Redesigning a minibinder against a bacterial peptidase A2 domain-containing protein

The target is a peptidase A2 domain-containing protein from bacteria.

Target sequence: MSSFIKVPFIEDAGLDQKGKPSPLPKPIINITLQYKHSRFLQTHALVDSGADYNLLPGSWCKYLGINLTKGIEIPILGIGNRTPVIGYRHWGVRIKFEHINIDTFGDFAMEQEIAILGNNGFFDRFQEITFNRRKQYIKFMLI

Starting binder, 75 residues: MTKEELKEELKRILEEYKEESEKRSAEGNFTDEDMIELLNEFQREIYELAKKSGIPISFRFLMKLVNEFIAFQVQ

Modelled complex:
């Protein structure tokens, strides 16, 4: 029997059905980041099935001991601008989430303000991820 | 409380945590584990205040405050 992690959604700013300001629960999770043997960075991240990869704030690189522009250049599309934003891919990223550790990579971009966890590098480390809008939780089935 | 007043209070909390980090760092007993705990406490406080206020404050705005705290630590 597979074990799982289940966490509640965290509120974002939203609108109700009449367009009036109202909280909007989203699949935002608490994580701890480390780059190789760096000090830890505790933060929040959006679990986004529409994201191809992990996209992380480039402004975190100095804190994590990452030389941002030494990563592999990755053009980032769909940020709502006409010119591509350039991300820099770094392997050696560890995501601590609840009781598990995930060894992965991140595409770091100075223009990015929030952490986004995507299909390749996060989703593919789980057997299933369930988003329950009605009960306002996200469930991660472990391999 | 207005949205502007809430944002001002959140920014005030940010400044308090910046000052606390400087104080602890200057005392010479501030470990990496202490920094993790302080960062977690800061985030918990601003998210809980925003939630209890009932005023919709965006995740992006809260993360801007967190990123400012992180940037302060590498000055």
């Amino acid at each position: 029997m597979s074990s799982f992690i289940k966490v509640p959604f965290i509120e974002d700013a939203g609108l109700d059905q009449k367009g009036k300001p109202s909280p909007l629960p989203k699949p935002i999770i608490n994580i701890t980041l480390q780059y190789k043997h760096s000090r830890f960075l505790q933060t929040h991240a959006l679990v986004d099935s529409g994201a191809d990869y992990n996209l992380l704030p480039g402004s975190w690189c100095k804190y994590l001991g990452i030389n941002l522009t030494k990563g592999i250049e990755i053009p980032i599309l769909g940020i709502g601008n006409r010119t591509p934003v350039i991300g820099y891919r770094h392997w050696g990223v560890r995501i601590k989430f609840e009781h598990i550790n995930i060894d992965t990579f991140g595409d770091f971009a100075m223009e990015q303000e929030i952490a986004i966890l995507g299909n390749n590098g996060f989703f593919d480390r789980f057997q299933e991820i369930t988003f329950n809008r009605r009960k306002q939780y996200i469930k991660f089935m472990l391999i | 409380m207005t949205k502007e007043e809430l944002k001002e209070e959140l920014k005030r909390i940010l400044e308090e945590y910046k000052e606390e980090s400087e104080k602890r760092s200057a005392e010479g007993n501030f470990t990496d584990e202490d920094m993790i705990e302080l960062l977690n406490e800061f985030q918990r406080e601003i998210y809980e205040l925003a939630k209890k206020s009932g005023i919709p404050i965006s995740f992006r705005f809260l993360m801007k405050l967190v990123n400012e705290f992180i940037a302060f630590q590498v000055q």

All structures and binding effects described here come from computation, and none has been measured.

1. The first design swaps D to E at position 32, in the binder's second helix, where D32 rests against the target's R39. With this swap, the binder is expected to bind more tightly, and it becomes the template that later swaps build on. E32 keeps the contact and adds a salt bridge to R39, probably because the longer side chain brings its carboxylate to the arginine more easily. The surrounding helix also resettles. Binder M35 and I36 now meet target R39, and binder L39 meets target Y63, while I36 leaves target F40 and binder Q43 lets go of target H44.

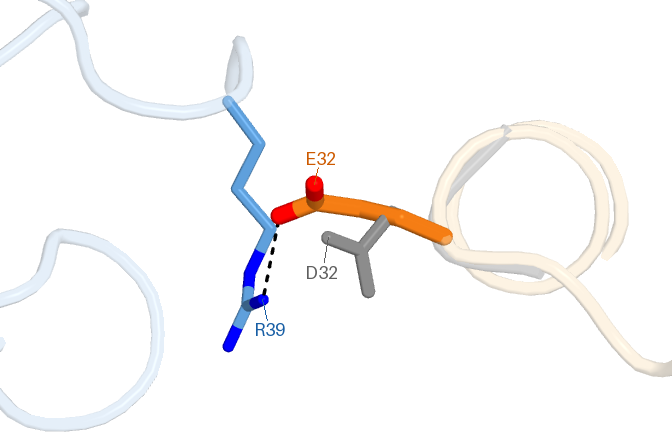
D to E at position 32 beside target R39, with the old binder overlaid on the new pose, the old side chain in gray, the new one in orange and the target in blue. Only one of the repeated predictions is pictured each time, with dashes for its possible hydrogen bonds; only those that persist from model to model count as bonds in the text.

2. The swap is P to L at position 56, in the loop between the binder's second and third helices, where the proline touches target A13. This variant shows reduced predicted binding, and the template stands. L56 keeps A13 and spreads onto target P21, S22 and P23, while binder I36 loses target R39. The broader loop contact brings no benefit. Leucine gives up proline's backbone rigidity, which may offset the added surface.

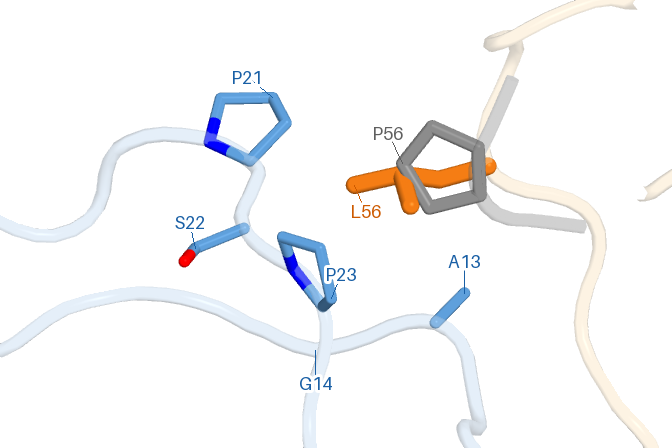
P to L at position 56, with target A13, G14, P21, S22 and P23.

3. This design swaps M to Q at position 63, where the binder's third helix lies against target I114. The model expects binding to hold at about the template's level, and M63 is retained. Q63 makes the same contact with I114. Glutamine is similar to methionine in length, so the position may need reach more than it needs a wholly nonpolar tip.

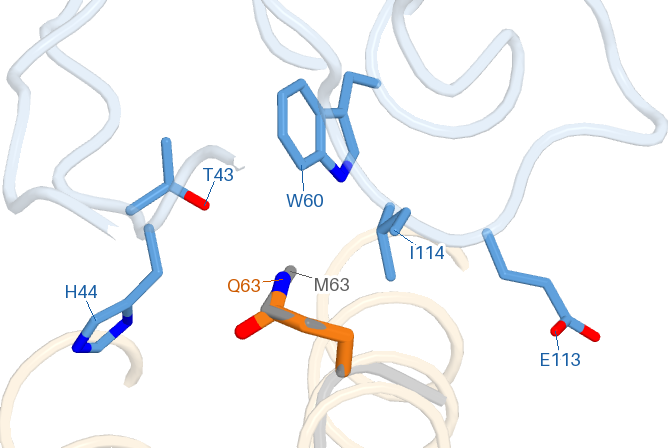
M to Q at position 63, with target T43, H44, W60, E113 and I114.

4. Three swaps come together: I to L at position 13 in the first helix, and M to I at position 35 and E to A at position 48 in the second. Of the old residues, only M35 has a steady contact, with target R39. The combination is predicted to render the binder less potent at binding, and it is set aside. I35 merely grazes target R39 and Y63, binder I36 loses R39, and L13 and A48 stay clear of the target. A short, branched isoleucine may follow the arginine less well than flexible methionine does, but the other swaps could also contribute by altering the binder's own fold.

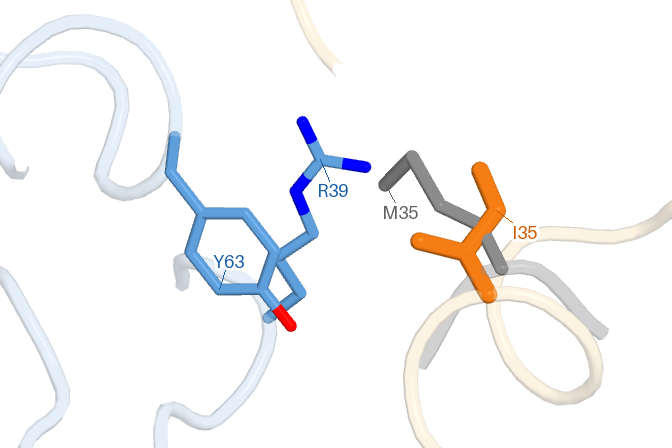
M to I at position 35, with target R39 and Y63.

5. The swap is Y to V at position 47, in the second helix, where the tyrosine ring lies against target H44. The binder bearing V47 is predicted to stick far worse than the template, so Y47 stays. Valine makes no lasting contact with the target, and the salt bridge from binder E32 to target R39 disappears too. Valine is probably too short to reach the histidine. The loss of a salt bridge several turns away suggests that the tyrosine helps seat the whole helix.

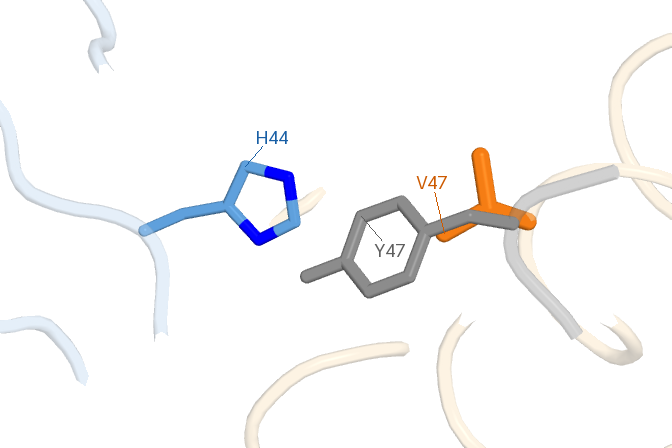
Y to V at position 47, with target H44.

6. This design swaps T to D at position 31, a loop residue just ahead of the binder's second helix with no steady target contact. It is likely a much poorer binder than the template, by prediction, and is dropped. D31 does not engage the target either, so the contacts do not explain the result. One possibility is that another negative charge next to the binder's E32, E33 and D34 disturbs the start of the helix.

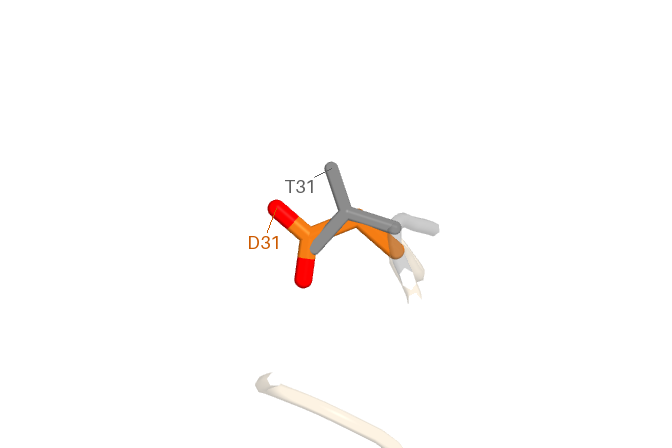
T to D at position 31, with no target residue near enough to be drawn.

7. The swap is E to I at position 32, where the glutamate both touches target R39 and pairs with its charge. With isoleucine here, the binder is expected to bind less tightly, and E32 remains. I32 still lies against R39 but cannot form a salt bridge, and binder M35 loses its contact with the same arginine. Nonpolar contact alone seems an inadequate substitute for the charge pair.

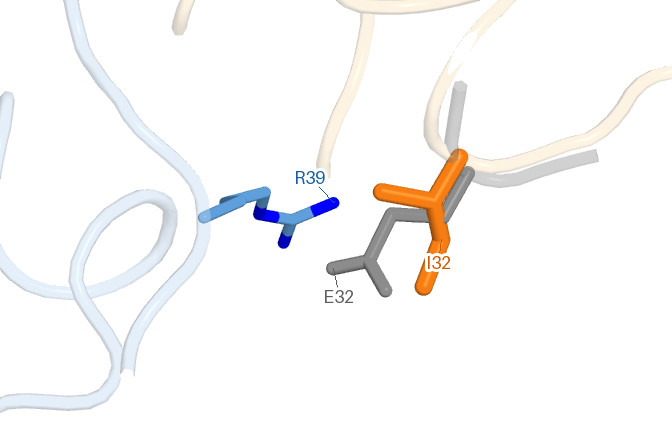
E to I at position 32, with target R39.

8. This design swaps E to A at position 27, in the binder's first helix, where the glutamate has no regular contact with the target. The variant shows essentially unchanged predicted binding, and the template keeps E27. A27 also stays off the interface. Alanine suits a helix well, and the charge it removes appears to matter little to this complex.

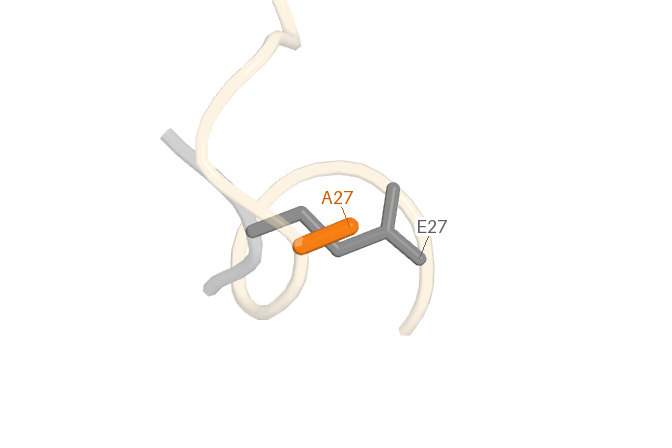
E to A at position 27, with no target residue within drawing range.

9. The swaps are E to A at position 32, I to L at position 57 and V to I at position 74. E32 holds the salt bridge with target R39, the loop residue I57 brushes target D12 and A13, and V74, near the end of the third helix, sits against target K62 and Y63. For this set, the model expects binding to fall steeply, and none of the swaps is kept. A32 loses the target altogether, while L57 and I74 have the same partners as their predecessors. Losing the hold on R39 is a plausible cost, in line with design 7, but this design cannot apportion the decline among its swaps.

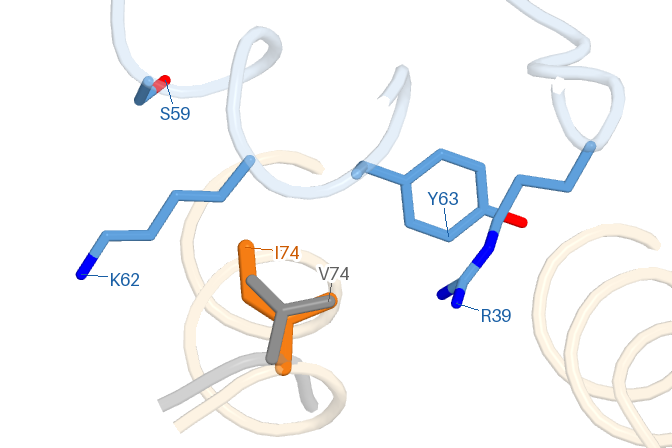
V to I at position 74, with target R39, S59, K62 and Y63.

10. This design combines E to I at position 20 in the first helix with I to V at position 55 and P to L at position 56 in the loop. Only P56 has a steady partner, target A13. The swaps are predicted to leave the binder neither more nor less potent at binding, and the template is unchanged. L56 trades A13 for target P21, S22 and P23, while I20 and V55 stay off the target. Since L56 alone fares worse in design 2, its companions may compensate, perhaps because a smaller neighbor lets the loop adjust. Neither companion is tested separately.

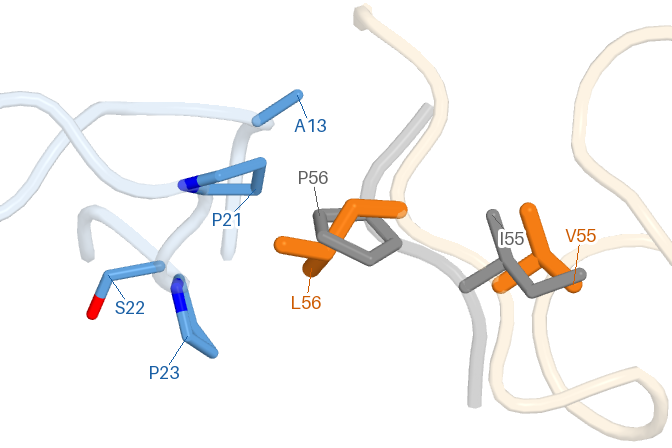
P to L at position 56 and I to V at position 55, with target A13, P21, S22 and P23.

11. The swaps are M to L at position 35, N to Y at position 40 and R to I at position 60. In the second helix, M35 touches target R39 and N40 touches target Q42. In the third, R60 forms a salt bridge with target E113. The binder bearing all three is predicted to stick far worse than the template and is not carried forward. L35 meets target R39 and Y63, Y40 stays on Q42, and I60 turns to target I114, giving up E113. Elsewhere, binder I36 moves from target R39 to F40, binder Q43 gains a hydrogen bond to Q42, and binder Q73 takes up contact with Y63 as binder L39 loses it. The bridge from E32 to R39 also breaks. The lost charge pairs on both helices may outweigh the new contacts, though no single swap can be blamed.

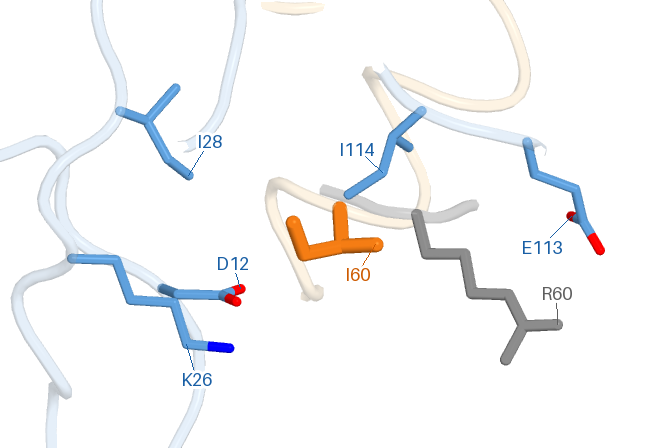
R to I at position 60, with target D12, K26, I28, E113 and I114.

12. This design swaps L to K at position 39, Q to L at position 43 and F to L at position 59. Binder L39 lies against target Y63, and Q43 hydrogen-bonds to the backbone of target Q42. In the third helix, F59 nestles among target I28, H44 and I114 while its backbone hydrogen-bonds to target D12. The prediction is for a much poorer binder than the template, and the set is discarded. The model cannot place this binder reliably, so no new contacts can be read. Putting a charge at a nonpolar contact, removing a hydrogen-bonding amide and shrinking a well-surrounded ring could each do harm.

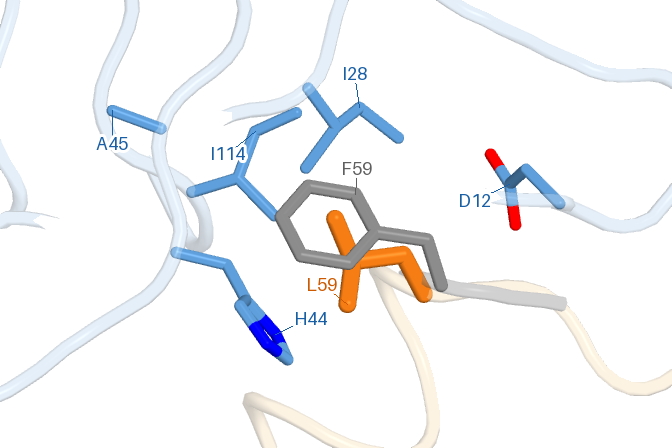
F to L at position 59, with target D12, I28, H44, A45 and I114.

13. The swaps are E to D at position 32, Q to N at position 43 and F to W at position 59. The old residues supply, respectively, the salt bridge to target R39, the hydrogen bond to the target's Q42 backbone, and the ring among target I28, H44 and I114. With these swaps, the binder is expected to bind much less tightly, and the template stands. D32 manages a salt bridge here but no longer lies along R39, and binder I36 loses that arginine. N43 gives up the backbone bond and only skims H44. W59 keeps the phenylalanine's contacts, including the bond to target D12, and extends to target A45 and L46. The shortened polar side chains may lack reach, or the larger ring may crowd its site; the design does not separate these explanations.

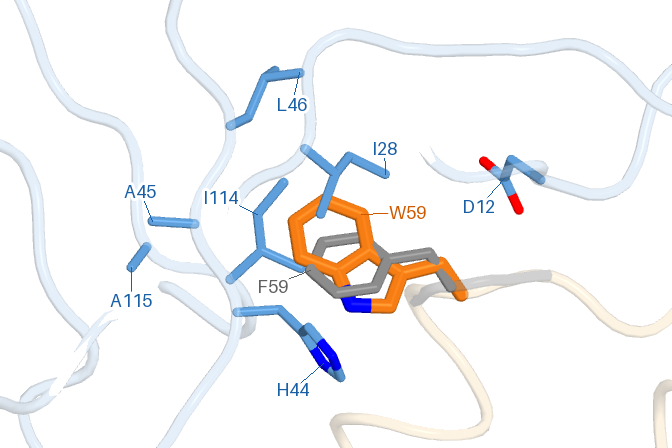
F to W at position 59, with target D12, I28, H44, A45, L46, I114 and A115.

14. The swap is E to L at position 32, again replacing the salt-bridge partner of target R39. This variant shows reduced predicted binding, so the glutamate stays. L32 touches R39 without any charge pairing, and binder M35 slips off the arginine, just as in design 7. That two differently shaped nonpolar side chains behave alike points to the missing negative charge as the likely cause.

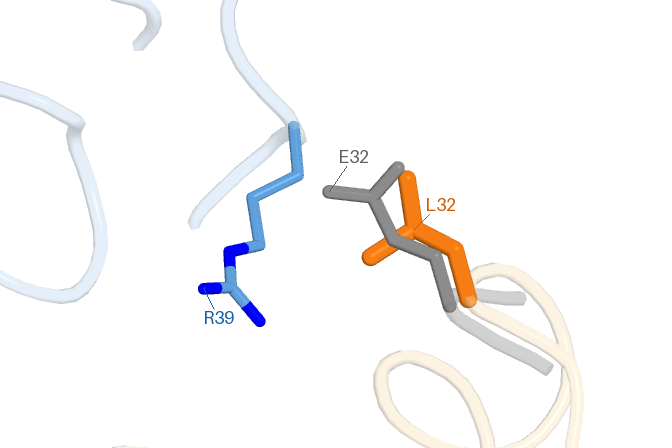
E to L at position 32, with target R39.

15. This design swaps V to I at position 74 alone, where the valine rests on the target helix carrying K62 and Y63. The model expects binding to fall sharply, and V74 is retained. I74 touches the same residues, and the only contact lost is between binder I36 and target R39, which hardly explains so large a drop. The extra carbon may not fit without nudging the binder. This swap could therefore account for much of the decline in design 9 without any help from A32.

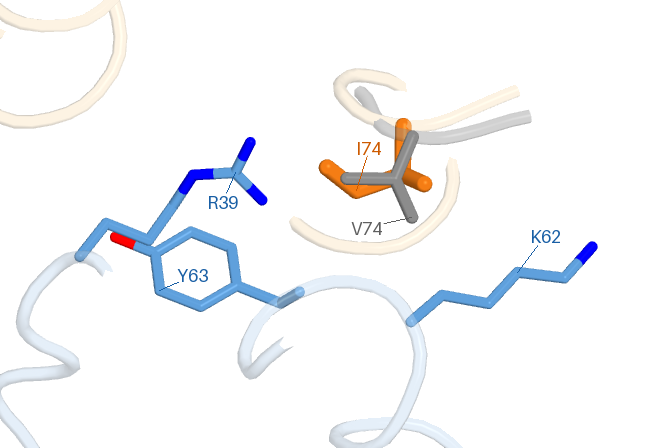
V to I at position 74, with target R39, K62 and Y63.

16. All the swaps fall in the third helix: K to R at position 64, A to V at position 71 and Q to L at position 73. K64 forms a salt bridge with target E113, while A71 and Q73 have no steady contact in the template. Together they are predicted to render the binder more potent at binding, and this design becomes the template. R64 keeps the bridge to E113, V71 lightly touches target S59, and L73 stays off the target. Binder V74 gains a backbone hydrogen bond with target K62. Arginine may pair with the carboxylate more favorably, or the nonpolar swaps may settle the end of the helix, but the credit belongs to the set.

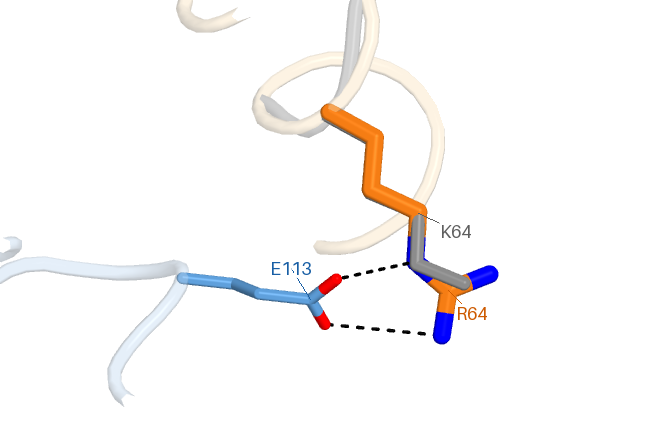
K to R at position 64, with target E113.

17. The swap is P to L at position 56, now in a template whose proline touches target A13, P21, S22 and P23. The binder bearing L56 is predicted to stick about as well as the template, and P56 stays. Leucine covers the same target residues. Binder V71 settles onto target S59, while V74 loses its backbone bond with target K62. Taken with designs 2 and 10, this suggests that leucine is tolerated in some backgrounds but offers no advantage over proline.

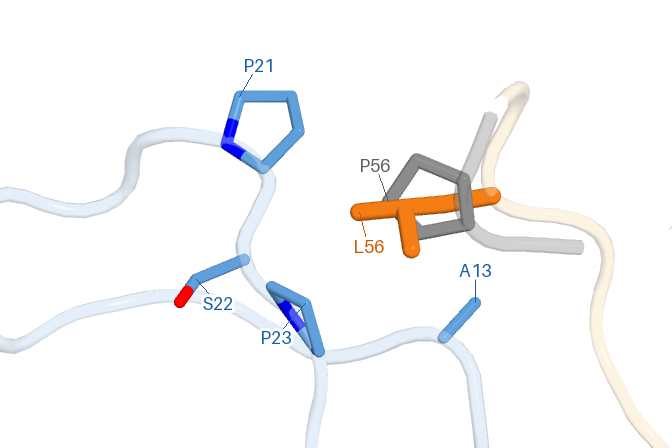
P to L at position 56, with target A13, P21, S22 and P23.

The best design overall is design 16, which has a confidently modelled interface and is predicted to bind better than the starting binder. It carries D to E at position 32, K to R at position 64, A to V at position 71 and Q to L at position 73.

Final sequence: MTKEELKEELKRILEEYKEESEKRSAEGNFTEEDMIELLNEFQREIYELAKKSGIPISFRFLMRLVNEFIVFLVQ

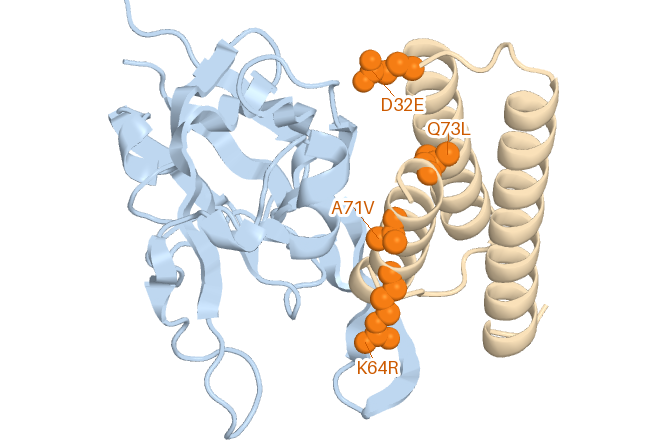
The whole final complex, with the target in pale blue, the binder in pale orange and the side chains that differ from the start as orange spheres.

Against this target, the predictions favor a binder that uses its second and third helices to offer complementary charges to the target's R39 and E113. Binder position 32 does best with glutamate, flanked on R39 by M35 and I36. Arginines at binder positions 60 and 64 pair with E113, although neither is tested alone. Position 47 appears to need a large side chain, such as tyrosine, that reaches target H44. The favored design also keeps F59 among target I28, H44 and I114, and Q43 bonded to the backbone of target Q42, both of which are changed only in combinations.

Toward the end of the third helix, the predictions favor valine at position 74 against target K62 and Y63, with V71 and L73 nearby. Binder N67 hydrogen-bonds to target W60 and the E113 backbone, and I70 lies against target L41, W60 and Y63; both are untested. Binder L39 on target Y63, N40 on target Q42 and P56 on target A13 and P21 to P23 complete the interface. Position 63 accepts methionine or glutamine against target I114, and position 27 tolerates alanine.

The predictions argue against nonpolar residues at binder position 32, valine at 47, isoleucine at 74, and aspartate at 31, even though that position does not touch the target. They also give little reason to add bulk simply to touch more of the target, since no design with leucine at 56 or tryptophan at 59 comes out ahead of its template.